# Reshaping a nanobody against a peptidase A2 domain

The surface covered by the nanobody was a short acidic helix, a neighbouring charged loop and a patch of aromatic side chains on nearby strands. It belonged to a peptidase A2 domain-containing protein from Tautonia plasticadhaerens. All structures and binding changes here came from a computational model assessing predicted interfaces, and none was measured.

Target sequence: MRFGYQPFEAQPTPADPSPVIYRPAVLVRVRGLPGELDLWGILDTGAVECVLPFEVYEAVEAARRGDDVGNLVDAGGRHRVLEYGTVEVEVAIKGRPLRWSAKVAFDRGRADEASWGHLGFLQYFNATFNGPERHVTLRPRGDRPPPILGR

Starting nanobody: EVQLVESGGGLVQPGGSLRLSCAASGVTTDNSIMGWFRQAPGKGREFVATHYTSKRGSRTNYADSVKGRFTISRDNAGNSVYLQMNSLRAEDTAVYYCLFSQLSSRSAIFIERYWGQGTQVTVSS

Here is the predicted structure of the unmutated complex.
């Protein structure tokens, strides 16, 4: 399934004077119990975990706060409060929903964009990024299927 | 235009109480969060308490450091939020900022956040 890159506002720089950049994002349905939200998130190959803004946690009421609040120290030595929860994630692949359970981090600090990392998202796909044409193709892996809810 | 007006800060002795208020104007209150963050000198802004409301109901959340001492509440219209702060400690000294956050279904990739100008809380002997 091919997804076009999405436009984001950007501060112009000497490398790119445009006020808009195109980034690989996908629209994902996130469900807790009982809430749900449709959410654009960046495909982040450099992220180990999926990280969502704390507002998403509040809106969907994530089913379980897994290993609770963690104090993480970022590269600058700053403490971050991350709360972990389990959500159902749904992506439409060729017009058909693919659903699975993912444990994600909710950031009460700075994150105002969703980031889809390896654990709980990218690990389930062969992802092909085409920078010049500004699209990404996600193909589900037959040998590493996502855990399916309700089995 | 969204505007947030905080009030209720001041100087108080350890063990004392204060009640913060925040009124939001120019907002749509369904599917929104109001709450409080605080910033001590030389530190980052930290979470204190939030109140989420939607058509399905409401939820509150608190930082561990304030649970049992602070209570967040929101008026029935949803455009004013309050923080009752009891058993105050020196470590609660900070500028308290009101947050309004809109979770728009049409702009789901963007969480719209608005901050008040802050109200000082000082807990000192």
């Amino acid at each position: 399934m091919r997804f076009g890159y999405q436009p984001f506002e950007a501060q112009p720089t000497p490398a790119d004077p445009s006020p808009v950049i195109y980034r690989p994002a996908v629209l994902v349905r996130v469900r807790g119990l009982p809430g749900e939200l449709d959410l654009w998130g960046i495909l982040d190959t450099g992220a180990v975990e999926c990280v969502l803004p704390f507002e998403v946690y509040e809106a969907v009421e994530a089913a379980r706060r897994g290993d609770d609040v963690g104090n993480l120290v970022d590269a600058g030595g700053r403490h971050r409060v991350l709360e972990y929860g389990t959500v159902e994630v749904e992506v439409a692949i060729k017009g058909r929903p693919l659903r699975w359970s993912a444990k994600v981090a909710f950031d009460r600090g700075r994150a105002d964009e969703a980031s889809w990392g390896h654990l709980g998202f990218l690990q389930y796909f062969n992802a092909t990024f085409n920078g010049p044409e500004r699209h990404v193709t996600l193909r589900p892996r037959g040998d590493r299927p996502p855990p399916i809810l309700g089995r | 235009e969204v505007q947030l007006v905080e009030s209720g800060g001041g100087l108080v002795q350890p063990g004392g109480s204060l009640r913060l208020s925040c009124a939001a104007s120019g907002v749509t209150t369904d599917n929104s969060i109001m709450g409080w963050f605080r910033q001590a000198p030389g530190k980052g802004r930290e979470f204190v308490a939030t109140h989420y409301t939607s058509k399905r109901g409401s939820r509150t959340n608190y930082a561990d450091s304030v649970k049992g001492r602070f209570t967040i509440s929101r008026d029935n219209a949803g455009n004013s939020v309050y923080l009752q702060m009891n058993s105050l400690r020196a470590e609660d000294t900070a500028v308290y900022y009101c947050l309004f956050s809109q979770l728009s279904s049409r702009s789901a990739i963007f969480i719209e956040r608005y901050w008040g100008q802050g109200t000082q809380v000082t807990v000192s002997s």

Numbering is sequential along each chain and follows no antibody scheme. Each round made replacements in the reference, the best design so far. Replaced residues are always the binder's, and their contact partners are the target's.

## The target's charged loop and helix rim

The first round combined F110R and I111L in CDR3. Phe110 had no steady contact, while Ile111 rested on Pro53 and Glu55. The predicted verdict was improved binding, and the pair became the reference. Arg110 formed salt bridges with Asp112 and Glu113, despite lying near the positive Arg23. Leu111 kept the old packing and added a backbone hydrogen bond with Asp112. Charge pairing plausibly helped, although neither replacement was tested alone.

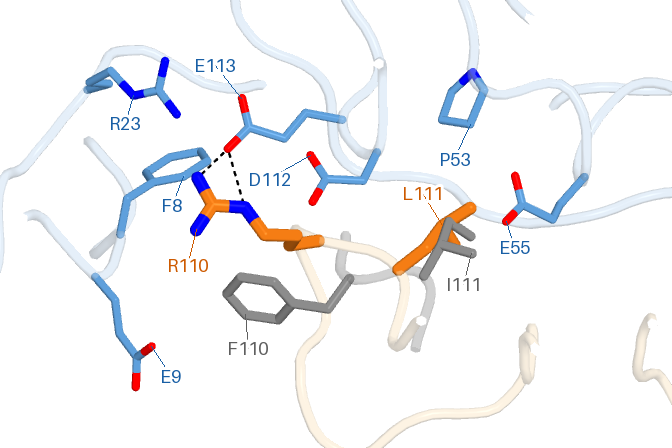
F110R and I111L near target Pro53, Glu55, Asp112 and Glu113, with old side chains gray, new ones orange and target residues blue. Only one of the repeated predictions is pictured each time, with dashes for its possible hydrogen bonds; only those that persist from model to model count as bonds in the text.

Next came R59Q and L103I. Arg59 in CDR2 had a salt bridge and a hydrogen bond with Glu58 and touched Glu61, while Leu103 lay against Glu55. These replacements were predicted to disfavor binding. Ile103 still met Glu55, but Gln59 made only a hydrogen bond to Glu58. Removing a positive charge from this acidic rim was the likelier cost.

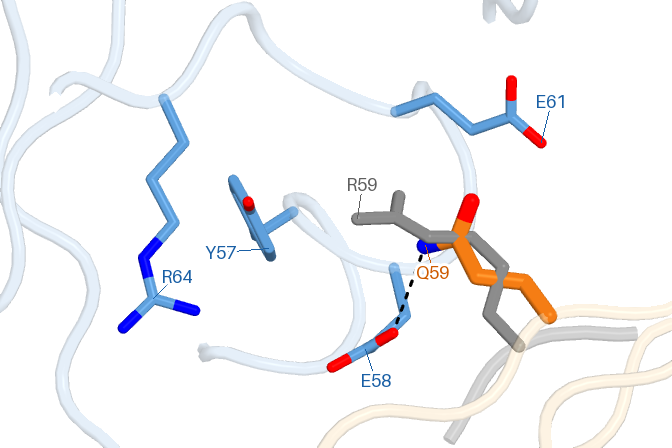
R59Q beside target Tyr57, Glu58, Glu61 and Arg64.

A108V and L111R followed. Ala108 grazed Trp40, and Leu111 held Pro53, Glu55 and the Asp112 backbone. With these in place, the reference remained the better predicted binder. The pose shifted: Val108 met Glu9 and Val20, Arg111 touched only Asp112, and binder Ile33 left Phe54 and Glu58. A long, charged side chain may have fitted poorly against Pro53, even with acidic residues nearby.

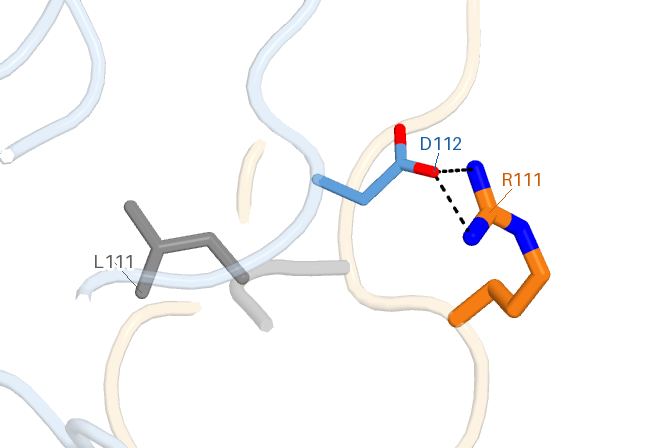
L111R near target Asp112, with the old binder laid onto the new pose.

## The target's helix face and aromatic patch

I33A and I109V shortened two side chains. Ile33 in CDR1 spanned Phe54, Glu55 and Glu58, and Ile109 covered Gln6, Pro7, Phe8 and Trp40. In this binder, the pair reduced computed binding. Ala33 only brushed Glu55, and Val109 kept just the two aromatic partners, suggesting that lost packing was responsible.

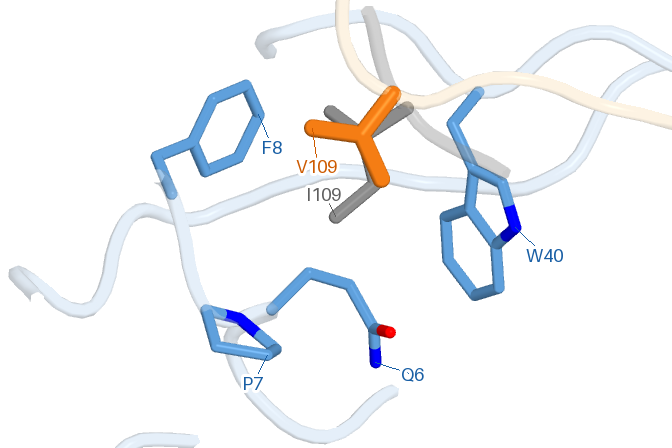
I109V against target Gln6, Pro7, Phe8 and Trp40.

Another round tried I109V with S101R, replacing a serine that hydrogen-bonded to Glu55. Binding dropped sharply, per the model, which could no longer place the nanobody reliably. Since the earlier Val109 variant had still docked, suspicion fell on Arg101, perhaps too large for the space beside Glu55.

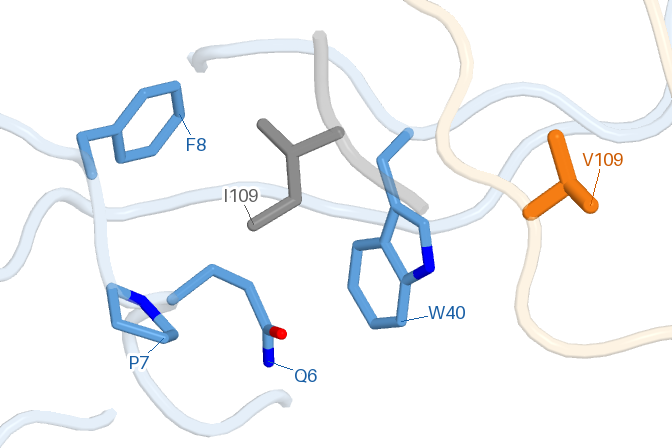
I109V near target Phe8 and Trp40, with the variant laid onto the earlier design's pose.

Y52V was paired with R113Y. Tyr52 leaned on Glu58 and Ala59. Arg113 packed against Phe54 and Asp112, formed a salt bridge with Glu55 and hydrogen-bonded to the target's loop backbone. The computed verdict was greatly reduced binding, with no dependable pose. Tyrosine could hardly reproduce arginine's links between helix and loop, though the smaller Val52 may also have contributed.

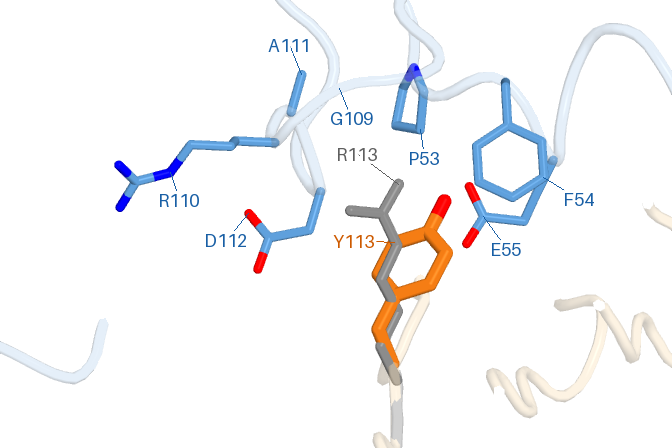
R113Y among target Phe54, Glu55, Ala111 and Asp112, with the variant laid onto the earlier design's pose.

L103N and I109H changed the leucine on Glu55 and the isoleucine on the aromatic patch. Together they strongly disfavored predicted binding. No trustworthy complex emerged, so any explanation was tentative, but both put polar groups where hydrocarbon had been packing.

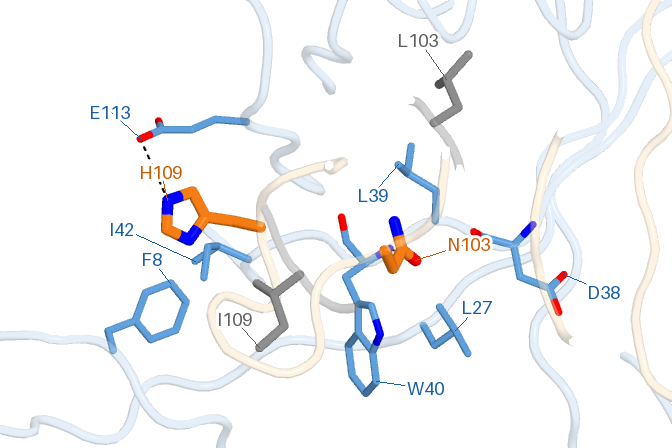
I109H and L103N, shown with target Phe8, Leu27, Asp38 and Trp40.

## Around target Phe54 and Glu55

T50F and A108L enlarged two lightly engaged residues. Thr50 skimmed Phe54, Glu58 and Arg108, and Ala108 skimmed Trp40. The reference was by far the better binder in the model. Phe50 reached Phe54, but binder Ile33 and Leu99 both lost it, and Leu108 only grazed Pro7. The new ring seemed to displace existing packing.

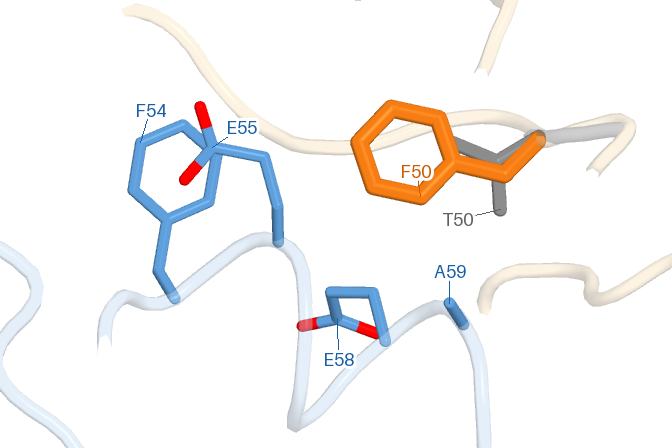
T50F near target Phe54, Glu55, Glu58 and Ala59, with the old binder laid onto the new pose.

I33R and L111M addressed the isoleucine lying across the helix and the leucine on Pro53 and Glu55. They cut predicted binding steeply and left the docking uncertain. Both exchanged branched side chains for longer, flexible ones, which may have fitted the helix less well.

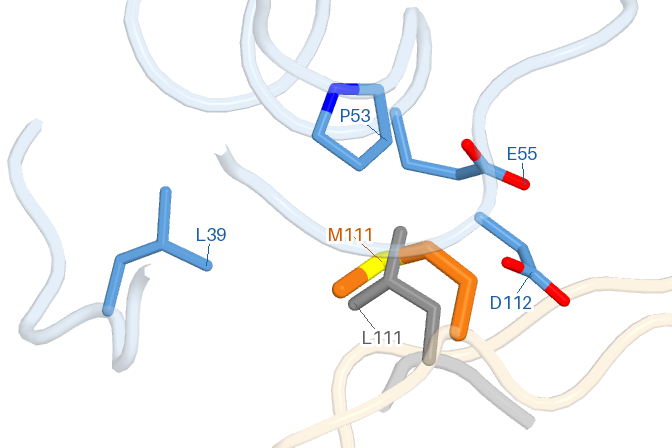
L111M near target Leu39, Pro53, Glu55 and Asp112.

I33R was then tried with S101K, at the serine bonded to Glu55. Modelled binding fell heavily, again without a credible pose. Both variants carrying Arg33 had now behaved this way, as had both with a long basic residue at 101. Neither replacement was isolated, but crowding apparently outweighed any attraction to the glutamates.

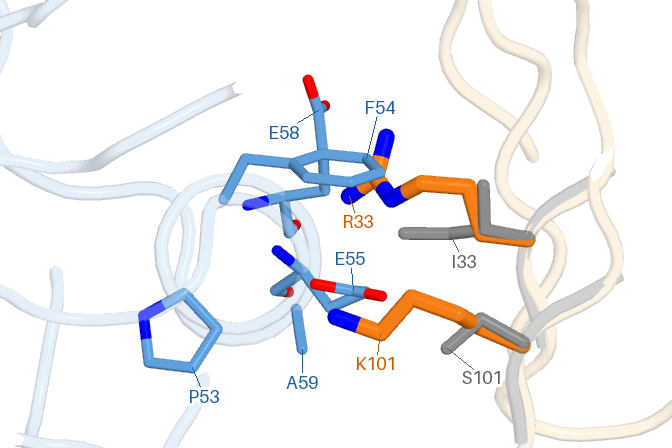
I33R and S101K near target Phe54, Glu55 and Glu58, with the variant laid onto the earlier design's pose.

## The helix ends and flanking target surfaces

G57R came with L111I. Gly57 in CDR2 had no lasting contact, while Leu111 still met Pro53, Glu55 and Asp112. The predicted verdict was improved binding, and both were carried forward. Arg57 formed a salt bridge with Glu61 and a hydrogen bond to the Ala59 backbone, while binder Arg59 gained contacts with Tyr57. The restored Ile111 packed on Asp112 and kept the backbone bond, which therefore did not require leucine. Arg57 was the likelier contributor, since the helix end offered an acidic partner and apparently room to reach it.

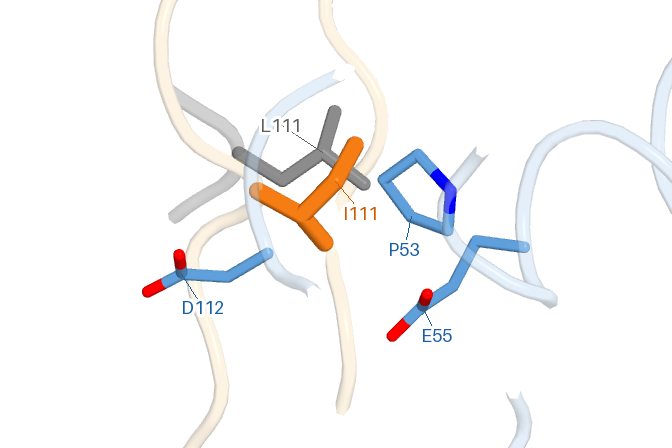
L111I against target Pro53, Glu55 and Asp112.

L99R and R110Q replaced a leucine on Phe54 and an arginine that touched Asp112 and paired with Glu113. Their predicted influence on binding was about neutral, so the reference stayed. Arg99 formed salt bridges with Glu55 and Glu58, while Gln110 touched Phe8 and hydrogen-bonded to Asp112 and the Glu9 backbone. However, binder Phe37 lost Phe54, and Arg57 lost its salt bridge. Gains and losses seemingly cancelled.

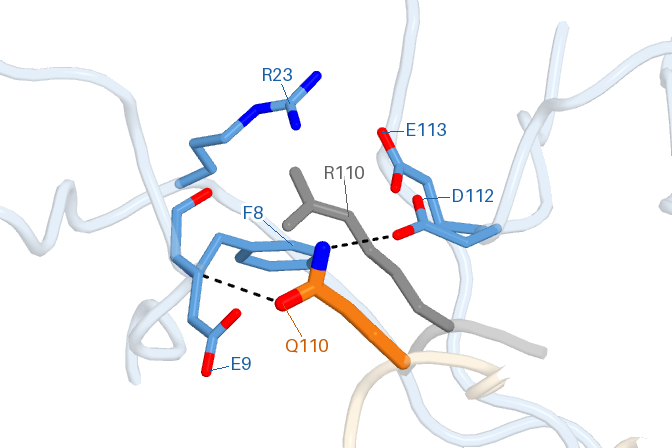
R110Q among target Phe8, Glu9, Arg23, Asp112 and Glu113.

I111F and R113G altered two residues that each touched both Glu55 and Asp112. This left the reference far ahead in predicted binding, and the variant found no convincing pose. Glycine removed the arginine's salt bridge, as tyrosine had earlier, and phenylalanine may have been too bulky beside Pro53.

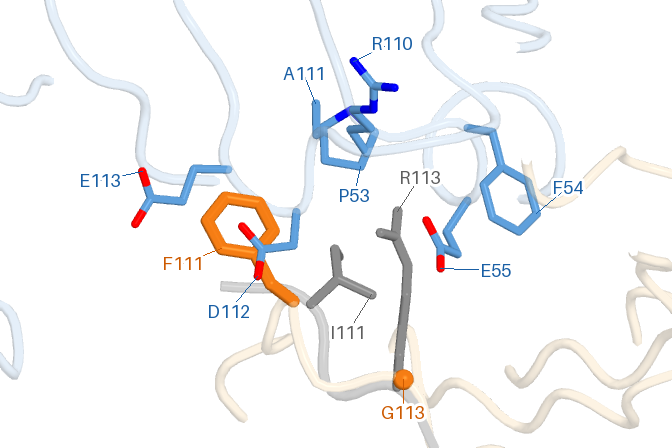
I111F and R113G near target Pro53, Phe54, Glu55 and Asp112, with the variant laid onto the earlier design's pose.

Y52I and R57L changed the tyrosine on Glu58 and Ala59 and the arginine bonded to Ala59 and Glu61. In this binder, they lowered expected binding. Ile52 retained both partners, but Leu57 merely brushed Pro34 and Glu61. Although binder Arg59 took up a salt bridge with Glu61, the result pointed to the value of Arg57's polar bonds.

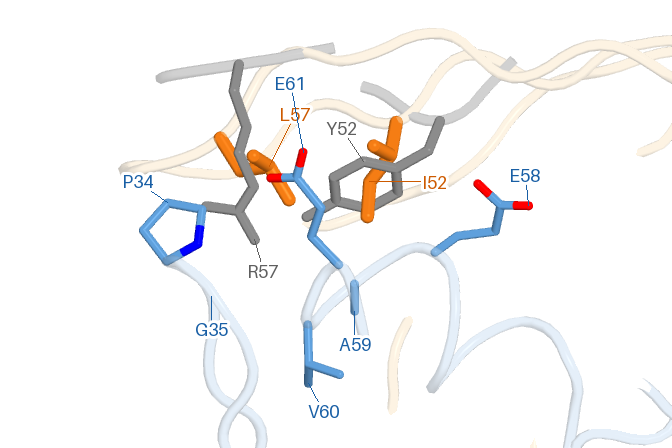
R57L and Y52I near target Pro34, Glu58, Ala59 and Glu61.

I109L was tried alone, at a residue that in this reference touched Phe8 and Trp40. Binding rose, per the model, and the variant became the reference. Leu109 reached Gln6 and Pro7 as well, although binder Tyr52 lost Glu58. Leucine's branching, farther from the backbone, probably suited the patch, though isoleucine had reached the same partners in an earlier reference.

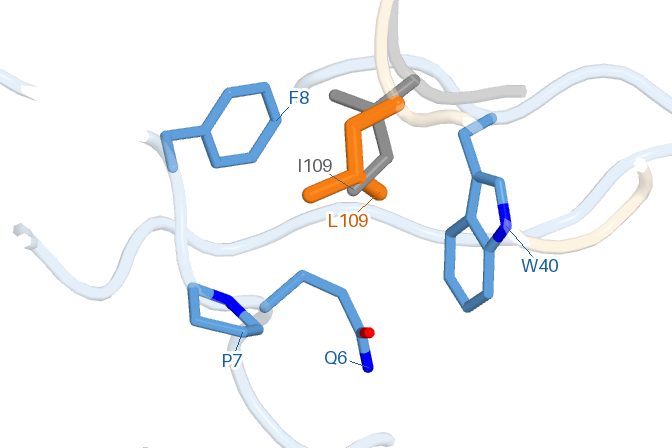
I109L against target Gln6, Pro7, Phe8 and Trp40.

## What the target wants

The best design carried G57R, I109L and F110R, with position 111 back to isoleucine. Its predicted binding was far better than the start's, and its modelled interface was moderately confident.

Final nanobody: EVQLVESGGGLVQPGGSLRLSCAASGVTTDNSIMGWFRQAPGKGREFVATHYTSKRRSRTNYADSVKGRFTISRDNAGNSVYLQMNSLRAEDTAVYYCLFSQLSSRSALRIERYWGQGTQVTVSS

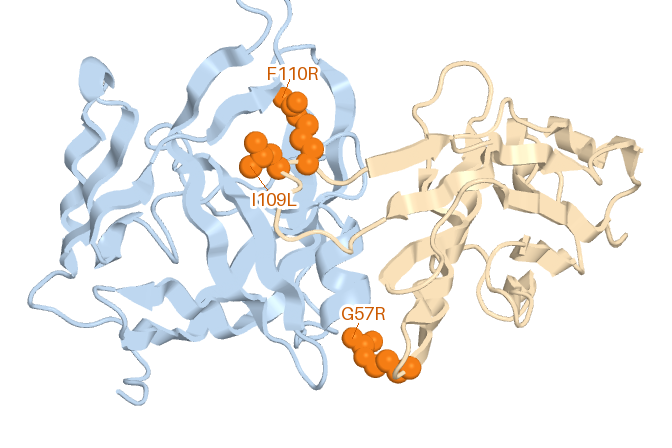
The final complex, with the target pale blue, the binder pale orange and side chains that differ from the start as orange spheres.

The predictions favored arginines around the acidic edges: binder positions 57 and 59 at target Glu58 and Glu61, position 113 at Glu55, and position 110 at Glu113, though Gln110 was tolerated alongside Arg99. The untouched binder Arg106 also paired with target Asp38.

Between these charges, they favored branched hydrophobic side chains: binder Ile33 on the helix, isoleucine or leucine at 111 on target Pro53, and Leu109 on target Phe8 and Trp40. A small hydrogen-bonding residue suited position 101.

The changes to avoid, judged mostly from paired replacements, were long basic residues at binder positions 33, 101 and 111, added bulk at 50 and 108, smaller or polar residues at 109, and loss of the arginines at 57, 59 and 113.